The target is a WH1 domain-containing protein from Euteleostomi.

Target sequence: MSSICQARATVMIYDDGSKKWLPAGTGPQAFSRVQIFHNPSNNAFRIVGRKMQTDQQVVINCPIVKGLKYNQATPNFHQWRDSRQVWGLNFGSKEDAALFANGMAHALDVINSMNDKPLQVRKHLVCCR

Starting minibinder sequence: EDNFSEEELEELREYIRAFRKFLRNLREDGFSKQEIIDIFEGIRGFIKPKIARQLKKVLKAFL

The predicted pose of the binder on its target:
């Protein structure tokens, strides 16, 4: 596996009960180094984020799957969902946000050009609703 | 009343462009009006208050 990009962001999980974004992981809100890893043997991609400060905690380890819709809600806050959670990235700069969005676009282009199999149900039911 | 400098106006334009695209994507994905409102209110705290107030106006016009 190799990293194809990295950016700095606070990793957030949307809490549907409170209608609030909460920091992923434990402890105080902190910046993470968020990377996209590529396994060229099977063209799998993953988003992995580790806190940059004291504990280096992994706060996100999310596969990028065919059909994932990566939303750039603002220049600094991006959002997507998987089967279990709604993820958010609050980037420290719009330059980091653009870098990561370009990496996501590349990963999705590669994944979507592979065998033409549906990723999941096209109705894209929000699992975290 | 909000007053914007030239630099702040350029920042605001970037936010409005991104936000309109985001709202269109949510509508095309079948999100309800209430779901779109909830999503915006959840990210509002990450946005400068002056910009957030303008995005709220964009949201109201969009809905």

All structures and effects on binding here are computational predictions, not measurements.

## Trial 1: I39Y

The binder's Ile39, in helix 2, had no consistent contact with the target. With I39Y, predicted affinity was essentially unchanged, and the starting design remained the parent. The tyrosine only grazed the target's Trp21 and Gln79, probably too lightly to matter.

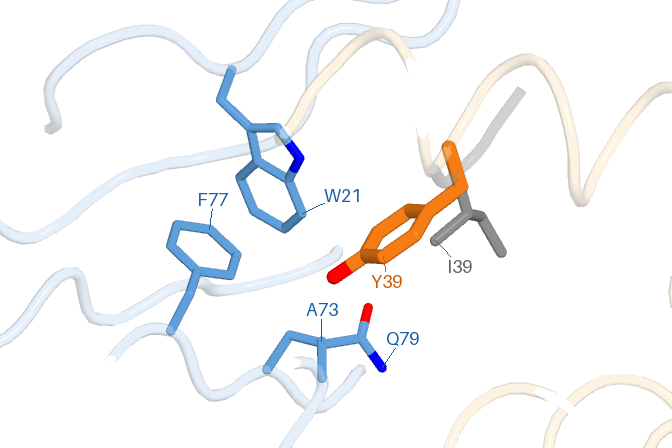
I39Y near target Trp21, Ala73, Phe77 and Gln79, with the old side chain gray, the new one orange and target residues blue. These views use one predicted model apiece and draw its polar contacts as dashes; the text counts only contacts that most of the models share.

## Trial 2: Y15F and I43V

Y15F removed the hydroxyl from a helix 1 tyrosine resting against the target's Thr74 and Pro75, while I43V shortened a helix 2 residue touching target Trp21 and Phe77. The pair came out behind in the prediction and was dropped. The binder could not be placed reliably, so the contacts offered no explanation.

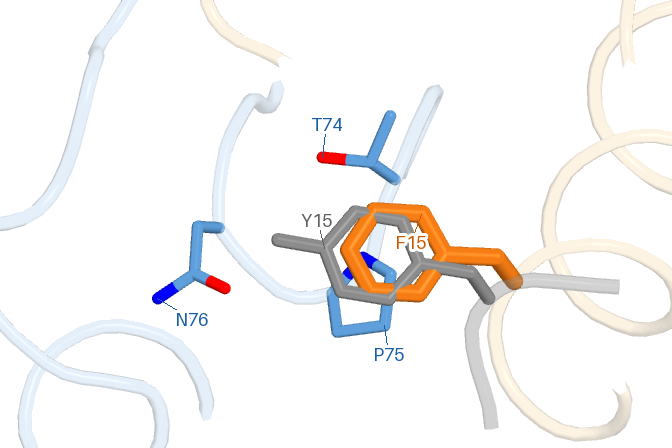
Y15F beside target Thr74, Pro75 and Asn76.

## Trial 3: F22M

The binder's Phe22, in helix 1, lay against the target's Asn71 and Ala73. F22M decreased predicted affinity, and the parent stayed. No dependable binding arrangement emerged, though a flexible methionine may cover this strand less well than a flat ring.

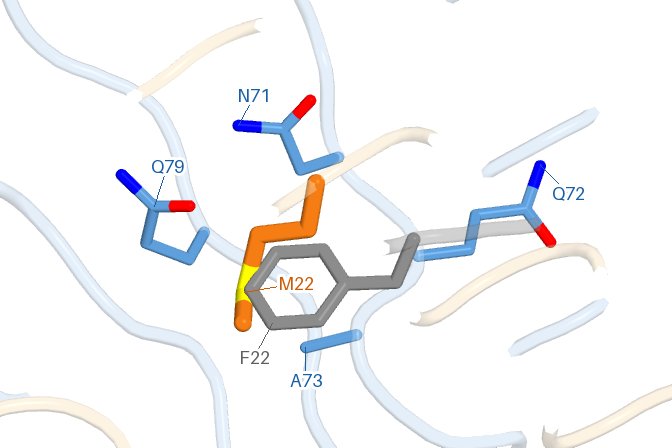
F22M beside target Asn71, Gln72, Ala73 and Gln79.

## Trial 4: F22R

F22R put a long, positively charged side chain in place of the same ring over target Asn71 and Ala73. It was computed to be unfavorable and was discarded. The binder's position was uncertain, but partly burying a charge could have been costly.

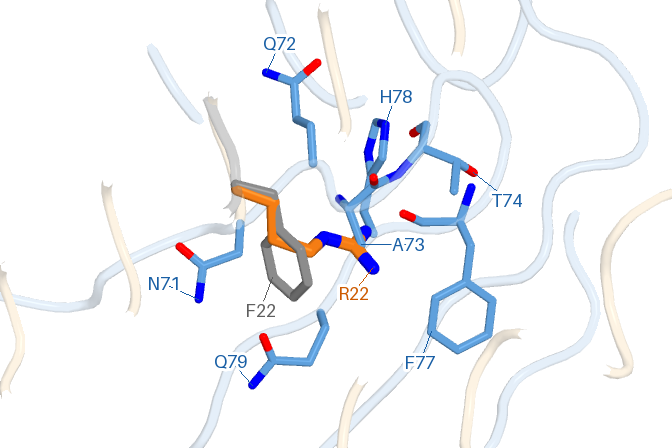
F22R laid onto the parent's pose, near target Asn71, Ala73, Phe77 and Gln79.

## Trial 5: F22Y and I39Y

F22Y added a hydroxyl to the ring over target Asn71 and Ala73, and I39Y again replaced the isoleucine that lacked a steady partner. Predicted affinity increased greatly, and this design became the parent.

Tyr22 kept the old contacts, added target Gln72 and hydrogen-bonded to target Gln79. Tyr39 now settled against the target's Tyr14, Trp21 and Val86, with a backbone hydrogen bond to Trp21. Since I39Y alone had been neutral, the gain probably required the Tyr22 hydroxyl, a natural partner for a glutamine amide, acting either alone or together with Tyr39.

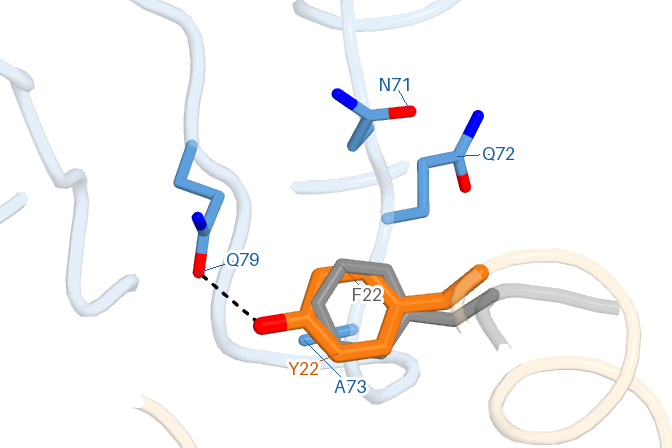
F22Y beside target Asn71, Gln72, Ala73 and Gln79.

## Trial 6: F19W and L26V

In helix 1, F19W enlarged a residue brushing target Ala73, and L26V shortened one at the edge of target Asn71 and Gln79. The variant came out far behind in the prediction and was set aside. It had no reliable placement; crowding by tryptophan and valine's weaker helix preference were both possible causes.

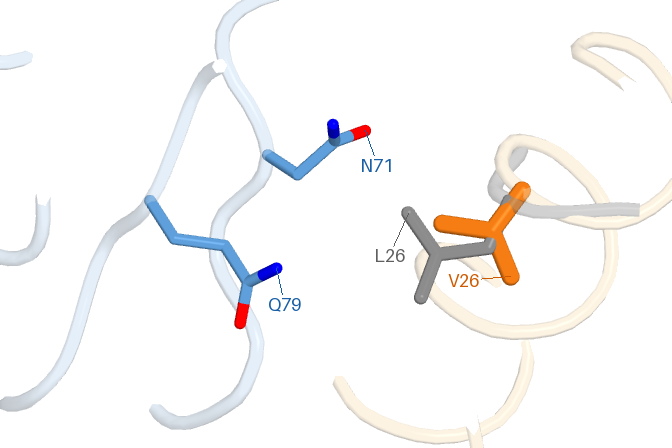
L26V laid onto the parent's pose, near target Asn71 and Gln79.

## Trial 7: L26V and F46H

L26V, beside target Asn71 and Gln79, was paired with F46H, which replaced a helix 2 ring touching the target's Met12, Phe77 and Asn90. Predicted affinity decreased, and neither was kept.

Val26 met Asn71, and His46 hydrogen-bonded to Asn90 but lost Met12 and Phe77. The binder's Ala18 also reached target Pro75, while its Glu35 and Tyr39 formed a salt bridge and a hydrogen bond, respectively, with target Arg81. These additions may not have repaid the lost nonpolar contact, though L26V could also have contributed.

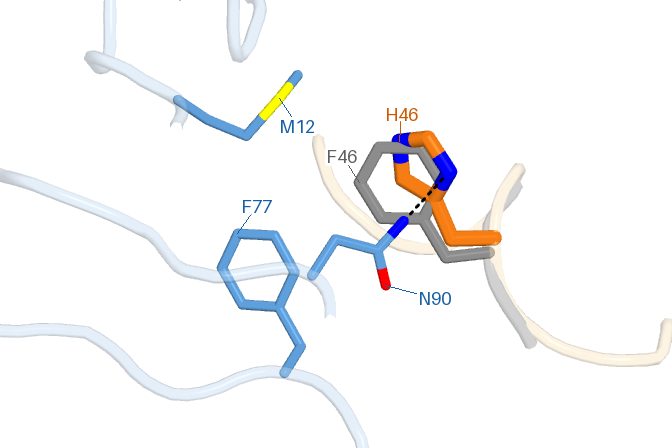
F46H beside target Met12, Phe77 and Asn90.

## Trial 8: Y39F and I43V

Y39F took the hydroxyl off the ring contacting target Tyr14, Trp21 and Val86, and I43V trimmed its neighbor on target Trp21 and Phe77. The combination was computed to be strongly unfavorable, leaving the parent in place. Both positions lost Trp21, including the backbone hydrogen bond, and the binder's Tyr15 lost a hydrogen bond to target Asn76. Uncovering the tryptophan plausibly mattered, although neither substitution was isolated.

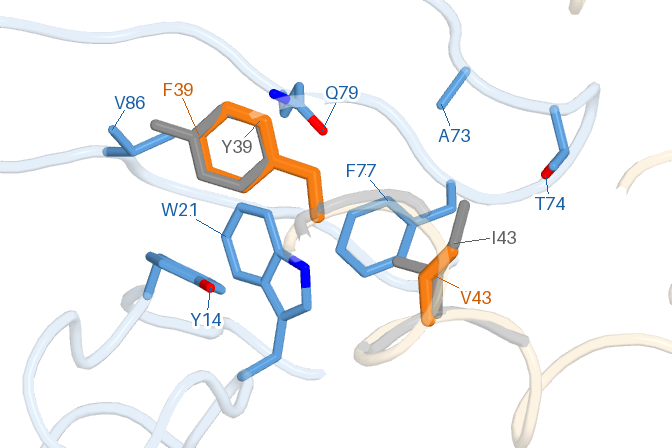
Y39F and I43V near target Tyr14, Trp21, Phe77 and Val86.

## Trial 9: F19I and Y39S

F19I replaced the ring skimming target Ala73, and Y39S removed the one against target Tyr14, Trp21 and Val86. The prediction was about level with the parent, which was retained.

Ile19 lightly touched target Ala73 and Thr74, and Ser39 had no stable partner. Binder Asp29 gained a salt bridge to target Lys69, and binder Phe46 reached Trp21. Meanwhile, binder Tyr22 lost target Gln72, and binder Asp38 lost its salt bridge to target Lys19. These shifts may have balanced out, suggesting that Tyr39 was dispensable in this setting.

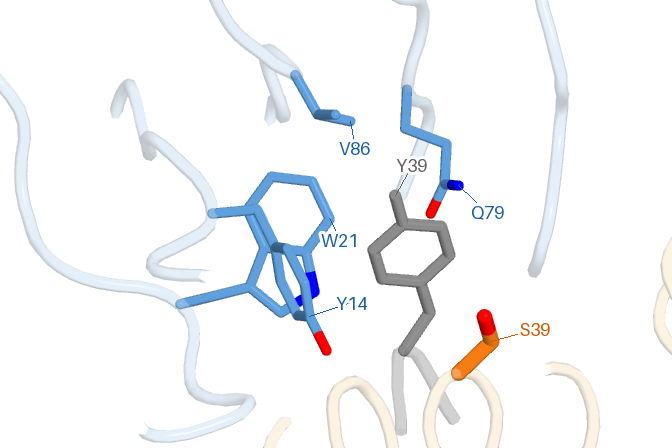
Y39S near target Tyr14, Trp21, Gln79 and Val86.

## Trial 10: E14L

The binder's Glu14, in helix 1, leaned on target Pro75 and formed a salt bridge with target Lys94. E14L sharply decreased predicted affinity and was rejected. Leucine made only faint contact with Pro75 and could not pair with the lysine, making the missing charge the likely cause.

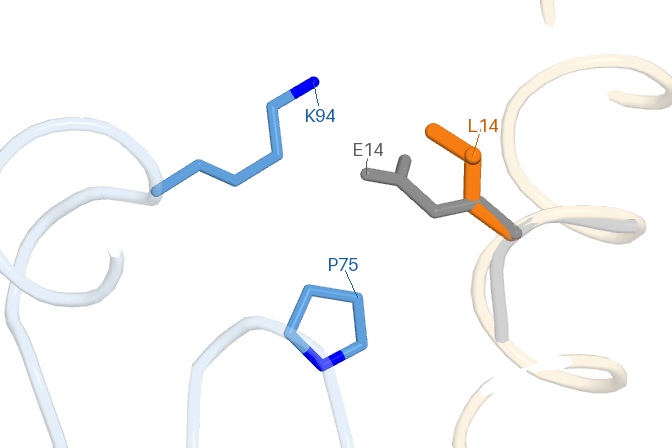
E14L beside target Pro75 and Lys94.

## Trial 11: Y22V and D38Y

Y22V removed the ring spanning target Asn71 to Ala73 and bonding to Gln79, while D38Y replaced the helix 2 aspartate paired with target Lys19. This design fell far behind in the prediction and was dropped. Its binding arrangement was unresolved, and losing either interaction could have been responsible.

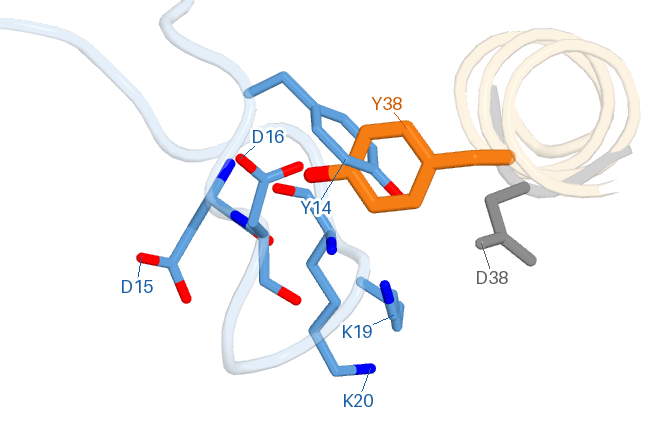
D38Y laid onto the parent's pose, near target Tyr14, Asp16 and Lys19.

## Trial 12: N25I and L55H

N25I changed a helix 1 residue just reaching target Asn71, and L55H changed a helix 3 residue just reaching target Thr74. Predicted affinity decreased steeply, so the parent stood. The variant had no trustworthy placement, and such light contacts did not explain the loss. Histidine might have disturbed the binder's own core.

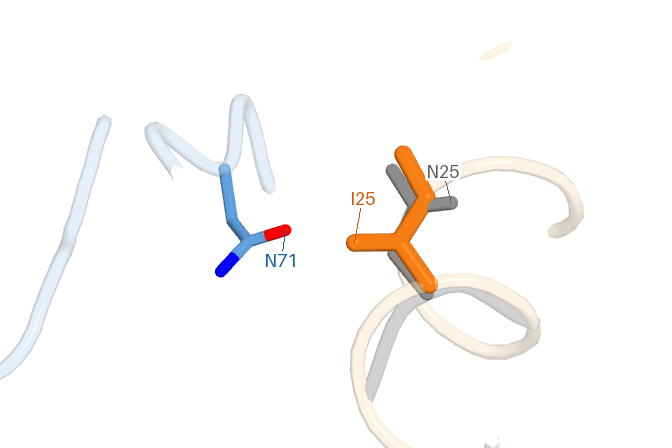
N25I laid onto the parent's pose, beside target Asn71.

## Trial 13: Y22Q

Y22Q exchanged the tyrosine on target Asn71, Gln72, Ala73 and Gln79 for a flexible amide. It was computed to be highly unfavorable and was not kept. The model could not position the binder with confidence, but hydrogen-bonding ability without the ring appeared insufficient.

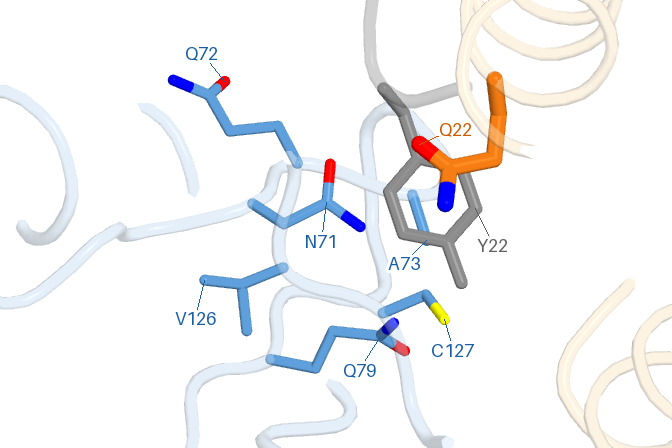
Y22Q near target Asn71, Gln72, Ala73 and Gln79.

## Trial 14: D38I

The binder's Asp38 formed a salt bridge with target Lys19. D38I brought a large decrease in predicted affinity and was discarded. Isoleucine only brushed target Tyr14 and Lys19, and the hydrogen bonds from binder Tyr15 to target Asn76 and from binder Tyr39 to target Trp21 disappeared. Because trial 9 had tolerated losing the salt bridge, this wider loosening probably contributed.

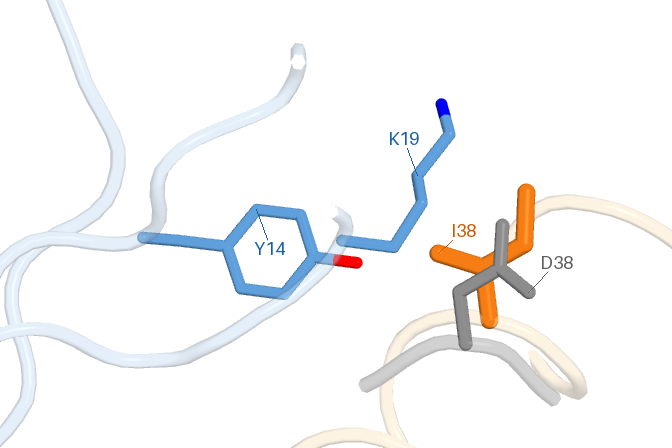
D38I beside target Tyr14 and Lys19.

## Trial 15: Y39T and F46R

Y39T removed the ring on target Tyr14, Trp21 and Val86, and F46R replaced the ring on target Met12, Phe77 and Asn90. The pair came out far behind the parent in the prediction and went no further. No credible placement emerged. Given the tolerance for serine at 39, arginine on a largely nonpolar patch was the likelier cause, though it was not tested alone.

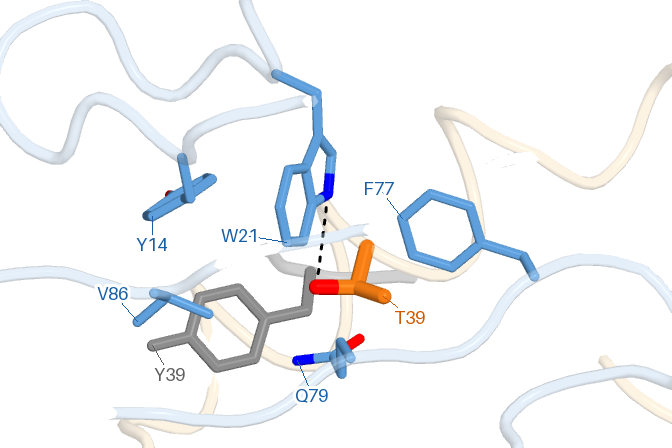
Y39T near target Tyr14, Trp21, Phe77, Gln79 and Val86.

## Trial 16: E14H and Y22F

E14H replaced the glutamate contacting target Pro75 and Lys94, and Y22F removed the hydroxyl from the tyrosine bonded to target Gln79. Together they were computed to be very unfavorable, and the parent was kept. The binder's placement was unclear, but trials 5 and 10 suggested that both could have carried a cost.

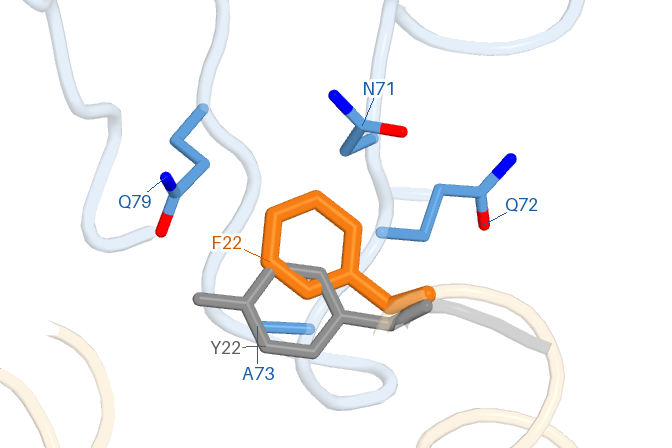
Y22F laid onto the parent's pose, near target Asn71, Gln72, Ala73 and Gln79.

## Trial 17: F31Y

The binder's Phe31, in the loop between helices 1 and 2, rested against target Arg81. F31Y increased predicted affinity and was carried forward. Tyr31 kept that contact, and binder Leu26 sat more firmly against target Asn71. A more polar ring may suit the arginine's surroundings, but no new hydrogen bond appeared to explain the gain.

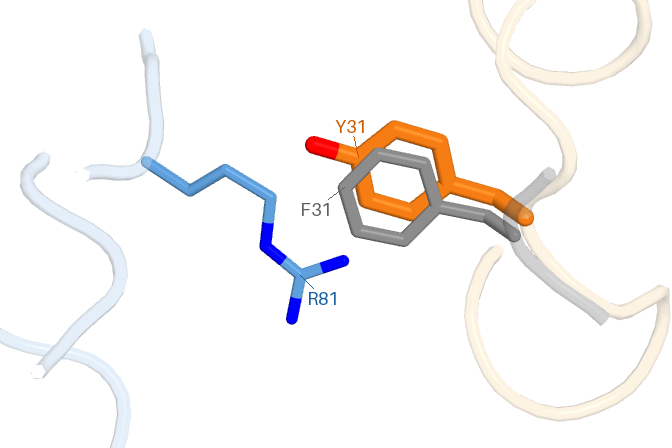
F31Y beside target Arg81.

## What the predictions favored

The best design carried F22Y, F31Y and I39Y. It came out far ahead of the start in the prediction, with a confidently modelled interface.

Final sequence: EDNFSEEELEELREYIRAFRKYLRNLREDGYSKQEIIDYFEGIRGFIKPKIARQLKKVLKAFL

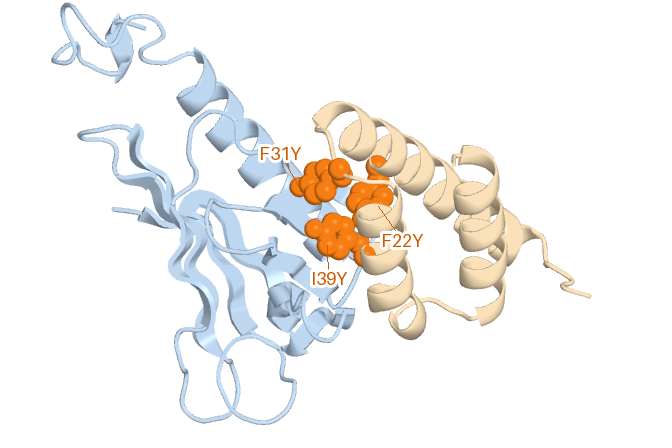
The final complex, with the target pale blue, the binder pale orange and the side chains changed by F22Y, F31Y and I39Y as orange spheres.

The predictions favored tyrosine at binder position 22, with its ring over target Asn71 to Ala73 and a hydrogen bond to Gln79, and another tyrosine at 31 against target Arg81. They also favored acidic residues at binder positions 14 and 38, facing target Lys94 and Lys19; a hydrophobic replacement at either was very costly.

Nonpolar cover for the target's Trp21 and Phe77 came from binder Ile43 and Phe46, helped by Tyr39, which was replaceable in one setting. Evidence for keeping Ile43, Phe46, Leu26 and Tyr15, the last against target Thr74 and Pro75, came only from paired substitutions. Within that limit, the predictions argued against shortening residues 26 or 43, putting a polar or charged side chain at 46 and, most clearly, removing the ring at 22.